Minibinder design against a Deinococcus anti-sigma factor antagonist

The target is an anti-sigma factor antagonist from Deinococcus: MNRPPVDLNIEQRGTDAARSIHLSGRLDAHQVPAFLGAAQPLAPHTTLDLAGVTFMDSSGLAALVKLVRSAREQAASVEIVNVQDAVRLAMEITGLYAVLPIRTA

Starting binder: SEEDEIIFNFADDEGLILFLAERIYNKTYEYLIKNGQYEKADEIAKKYNEKKSKVKDEIDFIIVQSDMAEYIEELLLQ

Predicted structure:
């Protein structure tokens, strides 16, 4: 079986109070546990940088929803930045683009 | 919208995954019909029904939804 060219790479920057999580590759059902393990517990201010994310399925989208819900419950903030075309399409189709905390500038 | 906010109220991971997967398929099909792309709409319906008919359990479904999402993306971004 030929696999896609990239798995998920996760890079964390910042401090315990204001953390950025930089993703590249695919955020799909196989990668969600690694993503959630890296992202949780949430910092008070977390930025998810999706500049390198080329694909997301409904498991990946569900993981984002869970993280945002967790932030709301903890009075933490999560921002999502640099959403690329393919992932934005998936978010728009599901209606998530309008309700996720996406920052475009 | 208020409908989109109900996504945050799912108690069950598999339920949310299923809901989003069905939404991707249904909304894509609806979009293709609305835009007169009937052959593409037929293609995704056939592909979805074929894949869904082979699902035995939740693990199979998770794989099927991932494959279907990738197929839909490739079809729409051509």
């Amino acid at each position: 079986m030929n696999r896609p060219p990239v798995d998920l790479n996760i890079e964390q920057r910042g401090t315990d109070a204001a953390r950025s999580i930089h993703l590249s590759g695919r955020l799909d059902a196989h990668q969600v546990p690694a993503f959630l393990g890296a992202a949780q517990p949430l910092a008070p201010h977390t930025t998810l940088d999706l500049a390198g994310v080329t694909f997301m399925d409904s498991s990946g989208l569900a993981a984002l929803v869970k993280l945002v819900r967790s932030a709301r419950e903890q009075a933490a903030s999560v921002e999502i930045v640099n959403v690329q075309d393919a992932v934005r399409l998936a978010m728009e189709i599901t209606g998530l683009y309008a309700v996720l905390p996406i920052r475009t500038a | 919208s208020e409908e989109d906010e109900i996504i945050f109220n799912f108690a069950d991971d598999e339920g949310l995954i299923l809901f989003l997967a069905e939404r991707i398929y249904n909304k894509t099909y609806e979009y293709l019909i609305k835009n007169g792309q009937y052959e593409k709409a037929d293609e995704i319906a056939k592909k979805y029904n074929e894949k869904k008919s082979k699902v035995k359990d939740e693990i199979d479904f998770i794989i099927v939804q991932s494959d279907m999402a990738e197929y839909i993306e490739e079809l729409l971004l051509q």

All structures and outcomes here are computed predictions, and none rests on a binding measurement.

1. The starting binder is the first template, the design each step edits and is compared with. Leu16 to Asn and Ile62 to His are made together. Leu16 lies against target Ala62 and Val65, while Ile62 grazes target Ala29 and Ser59. The result is a large predicted loss, with no reliable placement of the binder. A polar amide probably suits Leu16's nonpolar site poorly, though either replacement could be responsible.

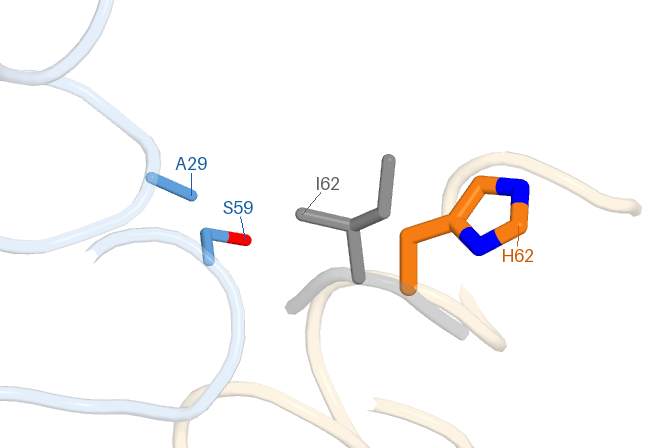
Ile62 to His, overlaid on the earlier pose, with the old side chain gray, the new one orange and target Ala29 and Ser59 blue. These views use one predicted model apiece and draw its polar contacts as dashes; the description keeps to bonds found in a majority of the models.

2. Glu22 to Gln removes a charge from a helix 2 residue that has no stable contact with the target. A predicted loss follows. Gln22 makes no stable contact either, so the interface offers no explanation.

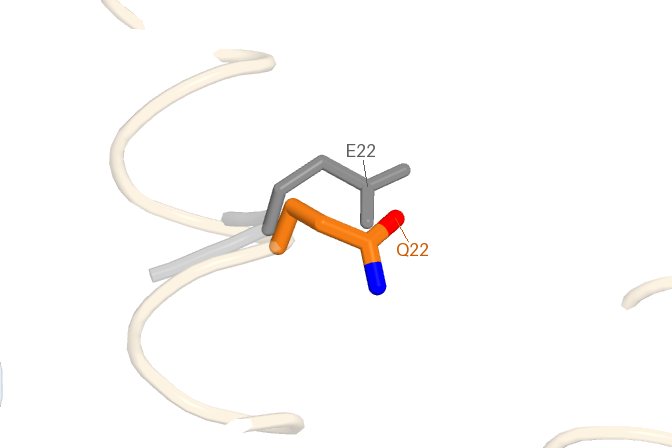
Glu22 to Gln, with no target residue near enough to draw.

3. Glu70 to Lys, in helix 4, replaces a residue that forms a salt bridge with target Arg26 and rests on target Phe55. This gives a predicted loss. Lysine still meets Phe55 but puts a positive charge beside Arg26, likely turning attraction into repulsion. Binder Gln65 also loses its hydrogen bond to target Asp57.

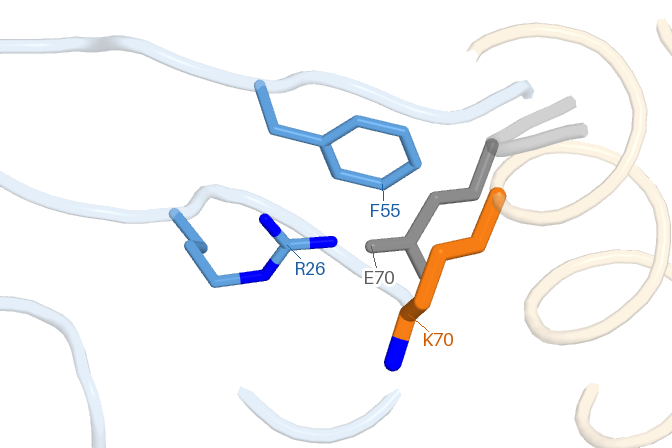
Glu70 to Lys, with target Arg26 and Phe55.

4. Leu20 to Ser changes a helix 2 residue nestled among target Ser58, Leu61, Ala62, Thr94 and Leu96. The predicted loss is large, and no dependable complex emerges. Serine is presumably too small and polar to fill this mostly hydrophobic site.

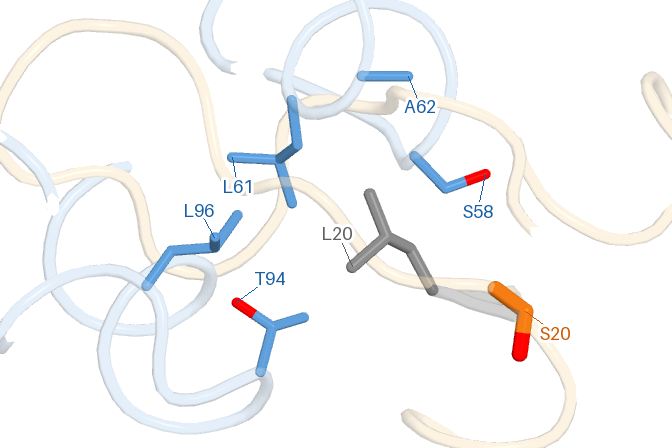
Leu20 to Ser, overlaid on the earlier pose, with target Ser58, Leu61, Ala62, Thr94 and Leu96.

5. Gln65 to Arg replaces the helix 4 amide that hydrogen bonds to target Asp57, Ser58 and Ser59, including the Ser58 backbone. It brings a large predicted loss and leaves the binder's position uncertain. Although its charge complements Asp57, arginine is longer and its side chain cannot accept hydrogen bonds, which may prevent it from reproducing the network.

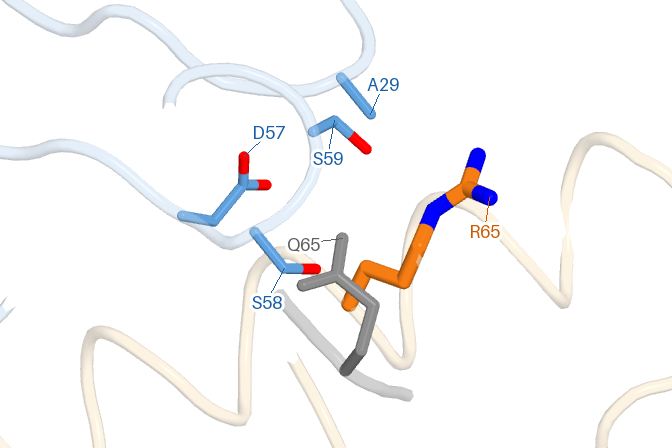
Gln65 to Arg, with target Ala29, Asp57, Ser58 and Ser59.

6. Leu20 to Met returns to the residue seated by target Leu61, Ala62 and Leu96. The outcome is a large predicted loss, without a trustworthy pose. Since both serine and methionine fare badly, the site seems to need leucine's branched shape as well as its hydrophobicity.

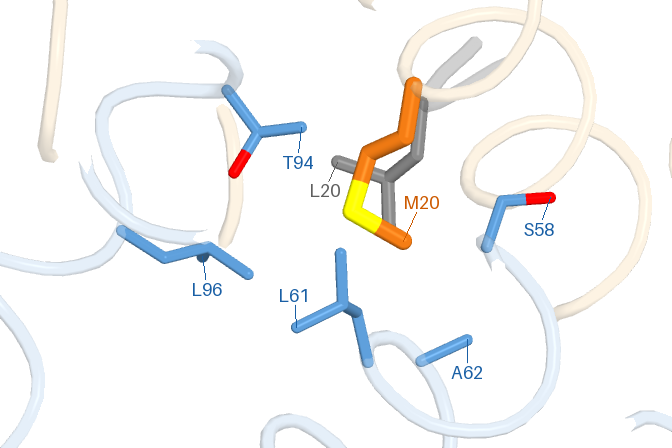
Leu20 to Met, with target Ser58, Leu61, Ala62, Thr94 and Leu96.

7. Ala21 to Arg is paired with Leu77 to Gln. Ala21, in helix 2, just reaches target Ser58, and Leu77, in the terminal loop, covers target Ala86 and Leu89. Together they produce a predicted loss. Arg21 only brushes Ser58, Gln77 has no lasting contact, and the binder shifts, bringing its Asp60 near the like-charged target Asp57. Lost hydrophobic cover and added bulk may both contribute.

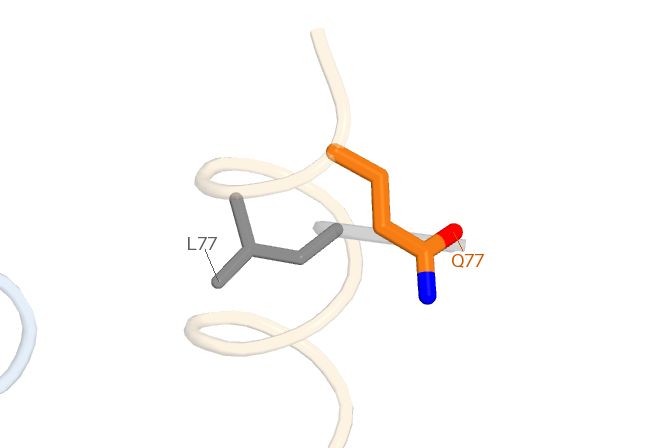
Leu77 to Gln, with the old binder overlaid on the new pose and no target residue near enough to draw.

8. Ile24 to Val shortens a helix 2 side chain that sits against target Ile93 and Thr94. The step ends in a predicted loss. Valine reaches only Ile93, and binder Leu20 loses touch with target Ser58. The replacement seems to give up packing while keeping a branch next to the backbone.

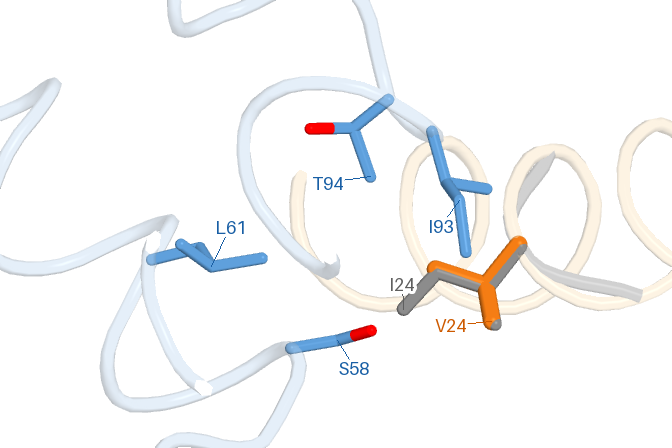
Ile24 to Val, with target Ser58, Leu61, Ile93 and Thr94.

9. Ala21 to Val enlarges a residue in marginal contact with target Ser58. This is a predicted loss. Valine's own contact stays marginal, while binder Ile17 and Gln65 lose hydrogen bonds to Ser58. The extra bulk may disturb the polar contacts around that serine.

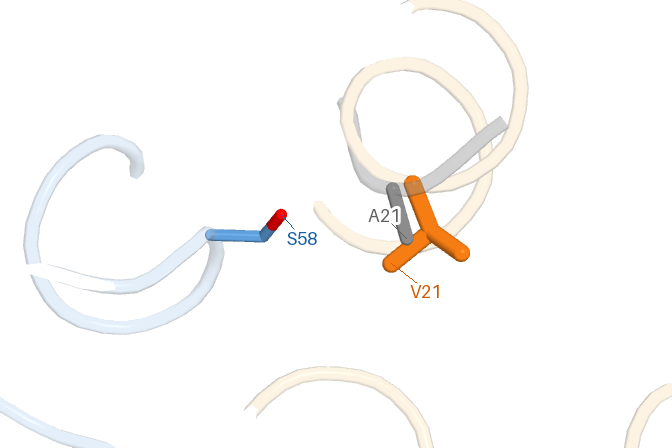
Ala21 to Val, with target Ser58.

10. Gln65 to Leu puts a hydrocarbon in place of the amide bonded to target Asp57, Ser58 and Ser59. A predicted loss results. Leucine cannot form those hydrogen bonds and finds no steady partner. Taken with step 5, this suggests the site favors glutamine's combination of length and polarity.

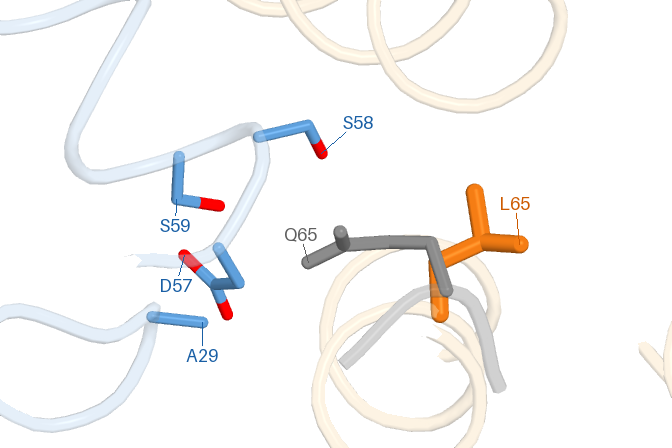
Gln65 to Leu, with target Ala29, Asp57, Ser58 and Ser59.

11. Ile24 to Ala trims the side chain on target Ile93 and Thr94 to a methyl group. It yields a predicted gain and becomes the template. Ala24 still touches Ile93 and adds a backbone-to-backbone hydrogen bond with it, while binder Lys27 also settles against Ile93. Unlike isoleucine and valine, alanine is unbranched and strongly favors helices, which may let helix 2 sit closer.

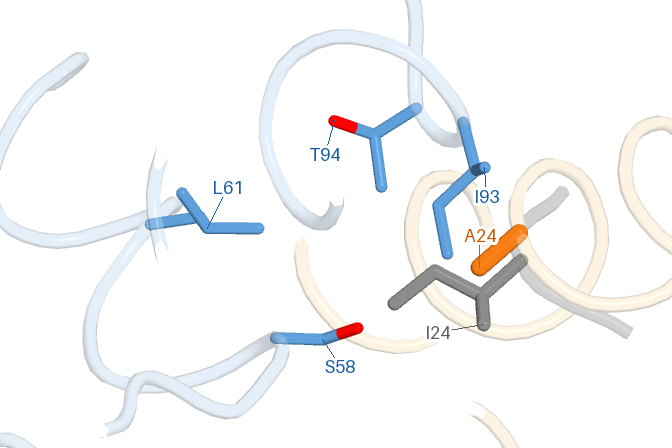
Ile24 to Ala, with target Ser58, Leu61, Ile93 and Thr94.

12. Ile72 to Val shortens a helix 4 residue that skims target Ile93. The result is a predicted gain, and Val72 joins Ala24 in the template. Valine lies against target Leu89, and binder Ile59 reaches target His30, although some hydrogen bonds go, including Ala24's. The smaller side chain may allow helix 4 to seat differently.

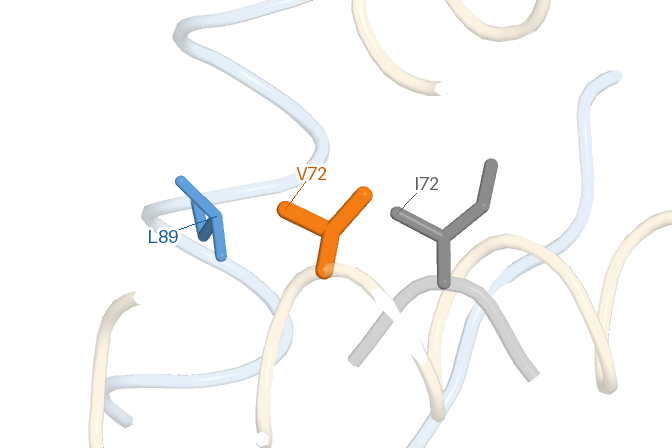
Ile72 to Val, with target Leu89 and the old binder overlaid on the new pose.

13. Ser66 to Asn alters a helix 4 residue that, in this template, hydrogen bonds to target Arg26 and touches target Phe55. A large predicted loss follows. Asn66 holds no steady contact, and the binder moves, drawing its Ile59 and Ile62 off target His30. There may be too little room for the larger side chain.

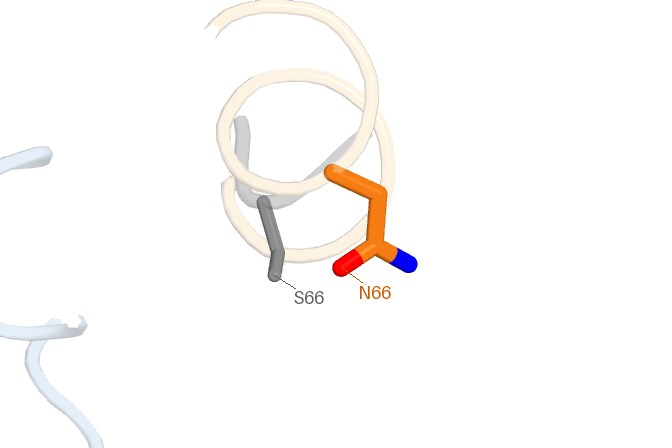
Ser66 to Asn, with the old binder overlaid on the new pose and no target residue near enough to draw.

14. Ala69 to Phe and Glu73 to Ile are both in helix 4, where the old residues touch target Phe55 and Ala86, respectively. The pair gives a predicted loss. Phe69 spans target Phe55, Asp57, Ser58, Leu61, Ala90 and Thr94, and Ile73 meets target Leu89, Ala90 and Ile93, but the pose changes. Two bulky groups a helical turn apart may compete for the space around Ala90.

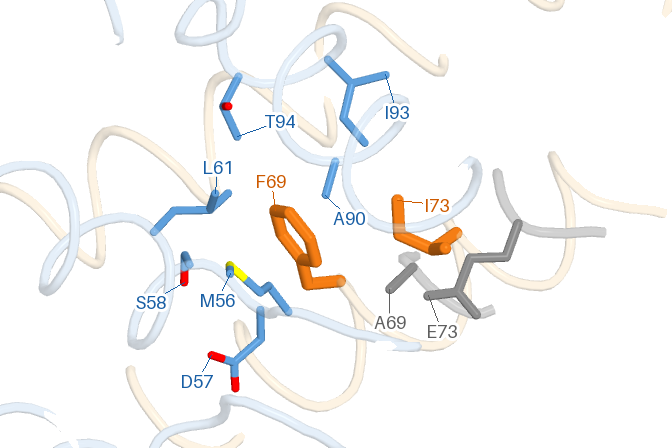
Ala69 to Phe and Glu73 to Ile, with the old binder overlaid on the new pose and target residues including Asp57, Leu61, Ala90 and Ile93.

15. Tyr31 to Arg changes a helix 2 residue in faint contact with target Ile93. The predicted loss is large. Arginine only grazes target Leu89, Glu92 and Ile93, and the binder is displaced. Such light contacts explain little, though the aromatic ring might support the binder's own fold.

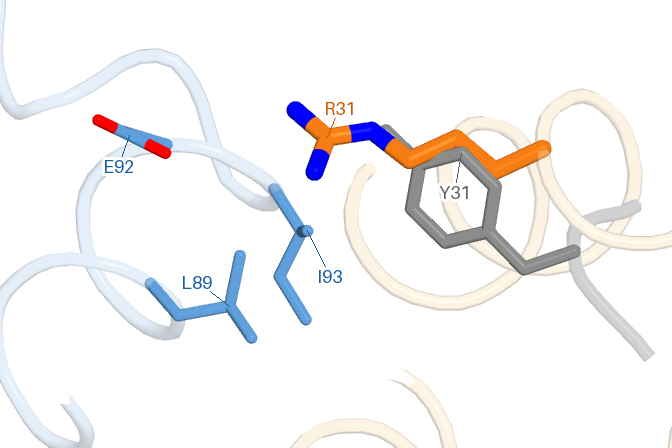
Tyr31 to Arg, with target Leu89, Glu92 and Ile93.

16. Leu77 to Met lengthens the loop residue now resting on target Asp85 and Leu89. It causes a large predicted loss. Methionine keeps both contacts and adds target Ala86, so local packing does not account for the result. Farther away, binder Ile59 and Ile62 lose contact with target His30 and Asp28, respectively, which may contribute.

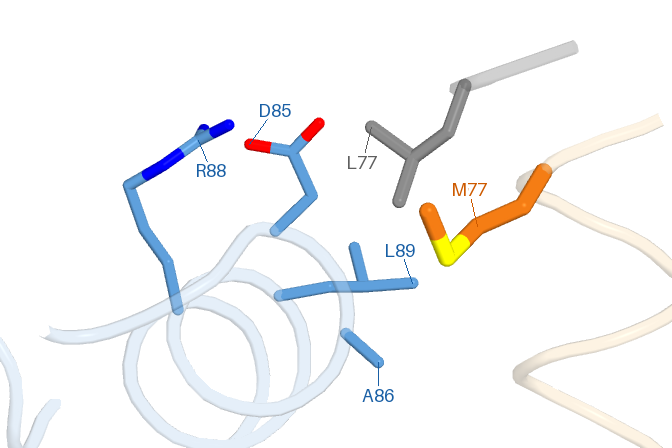
Leu77 to Met, with target Asp85, Ala86, Arg88 and Leu89.

17. Ala11 to Glu accompanies Ala21 to Gln. Ala11 sits in a loop with no stable target contact, and Ala21 lightly touches target Ser58. The combination shows a large predicted loss. Glu11 just reaches target Arg69 and Gln21 hydrogen bonds to Ser58, but the pose shifts and binder Ile17 loses its backbone bond to that serine. Crowding at position 21 would fit steps 7 and 9, although Glu11 may share the blame.

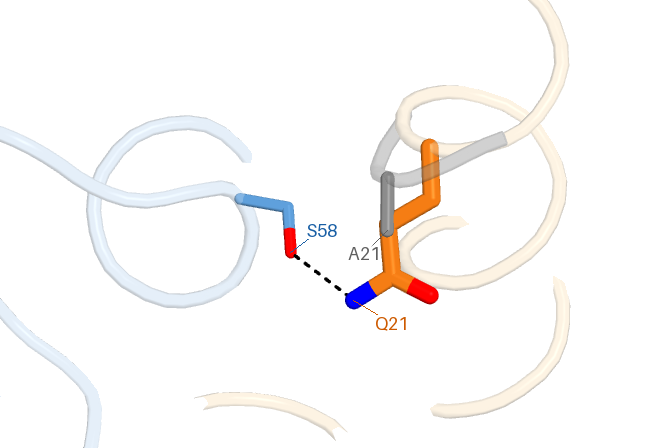
Ala21 to Gln, with target Ser58.

18. Ala11 to Glu is combined with Glu73 to Ile, changing the same loop alanine and the glutamate lying on target Ala86. The outcome is a large predicted loss. Glu11 brushes target Arg69, and Ile73 covers target Ala86, Leu89 and Ala90. These contacts reveal no clear cause, and neither replacement is tested alone.

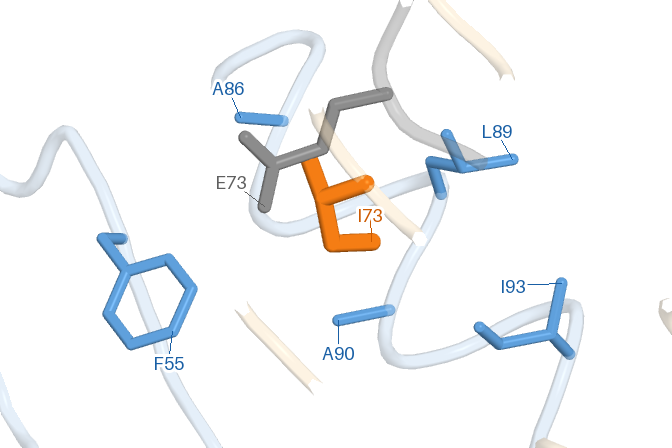
Glu73 to Ile, with the old binder overlaid on the new pose and target Phe55, Ala86, Leu89, Ala90 and Ile93.

19. Phe10 to Ile is made with Ala69 to Phe. Phe10, in a loop, hydrogen bonds through its backbone to target Arg69, and binder Ala69 touches target Phe55. This brings a predicted gain, and both replacements enter the template. Ile10 keeps the backbone bond, while Phe69 fits among target Phe55, Asp57, Ser58, Leu61, Ala90, Ile93 and Thr94. The ring plausibly fills space that alanine leaves empty. The contrast with step 14 could reflect keeping Glu73, adding Ile10, or both.

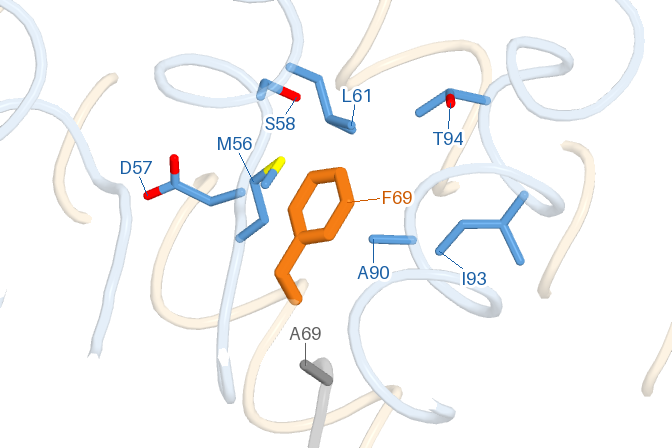
Ala69 to Phe, with target Met56, Asp57, Ser58, Leu61, Ala90, Ile93 and Thr94.

The best design overall carries Phe10 to Ile, Ile24 to Ala, Ala69 to Phe and Ile72 to Val. It shows a large predicted gain over the start, and its interface is modelled with confidence.

Final binder: SEEDEIIFNIADDEGLILFLAERAYNKTYEYLIKNGQYEKADEIAKKYNEKKSKVKDEIDFIIVQSDMFEYVEELLLQ

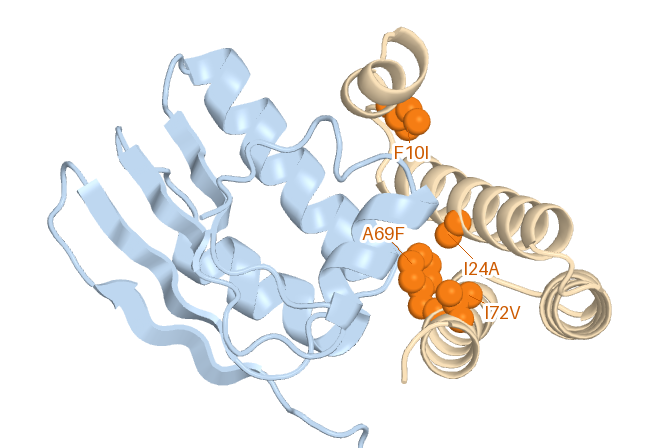
The final complex, with the target pale blue, the binder pale orange and side chains that differ from the start as orange spheres.

The predictions favor a binder that covers the target's hydrophobic surface with closely fitting side chains. Binder Ile7, Phe8 and Leu16 gather around target Val65, and binder Leu20 sits by target Leu61 and Leu96, where neither serine nor methionine substitutes. Binder Phe69, alongside Ile10 and Glu73 in the best design, reaches from target Phe55 to Ile93. Binder Val72, Leu76 and Leu77 cover target Leu89, with leucine preferred to methionine at 77. Alanine is favored at binder positions 21 and 24, where the backbone approaches target Ser58 and Ile93.

The favored polar partners are binder Gln65 and a small Ser66 at target Asp57 and its neighbors, and an acidic Glu70 opposite target Arg26. Binder Glu5 and Asp13 form salt bridges with target Arg72 and Lys66, though no step tests them.

The predictions argue against a positive charge facing target Arg26, added bulk at binder positions 21 and 66, and the replacements tried at binder Glu22 and Tyr31, despite their scant contact. Extra contacts alone are a poor guide, since several variants add them and still show a predicted loss.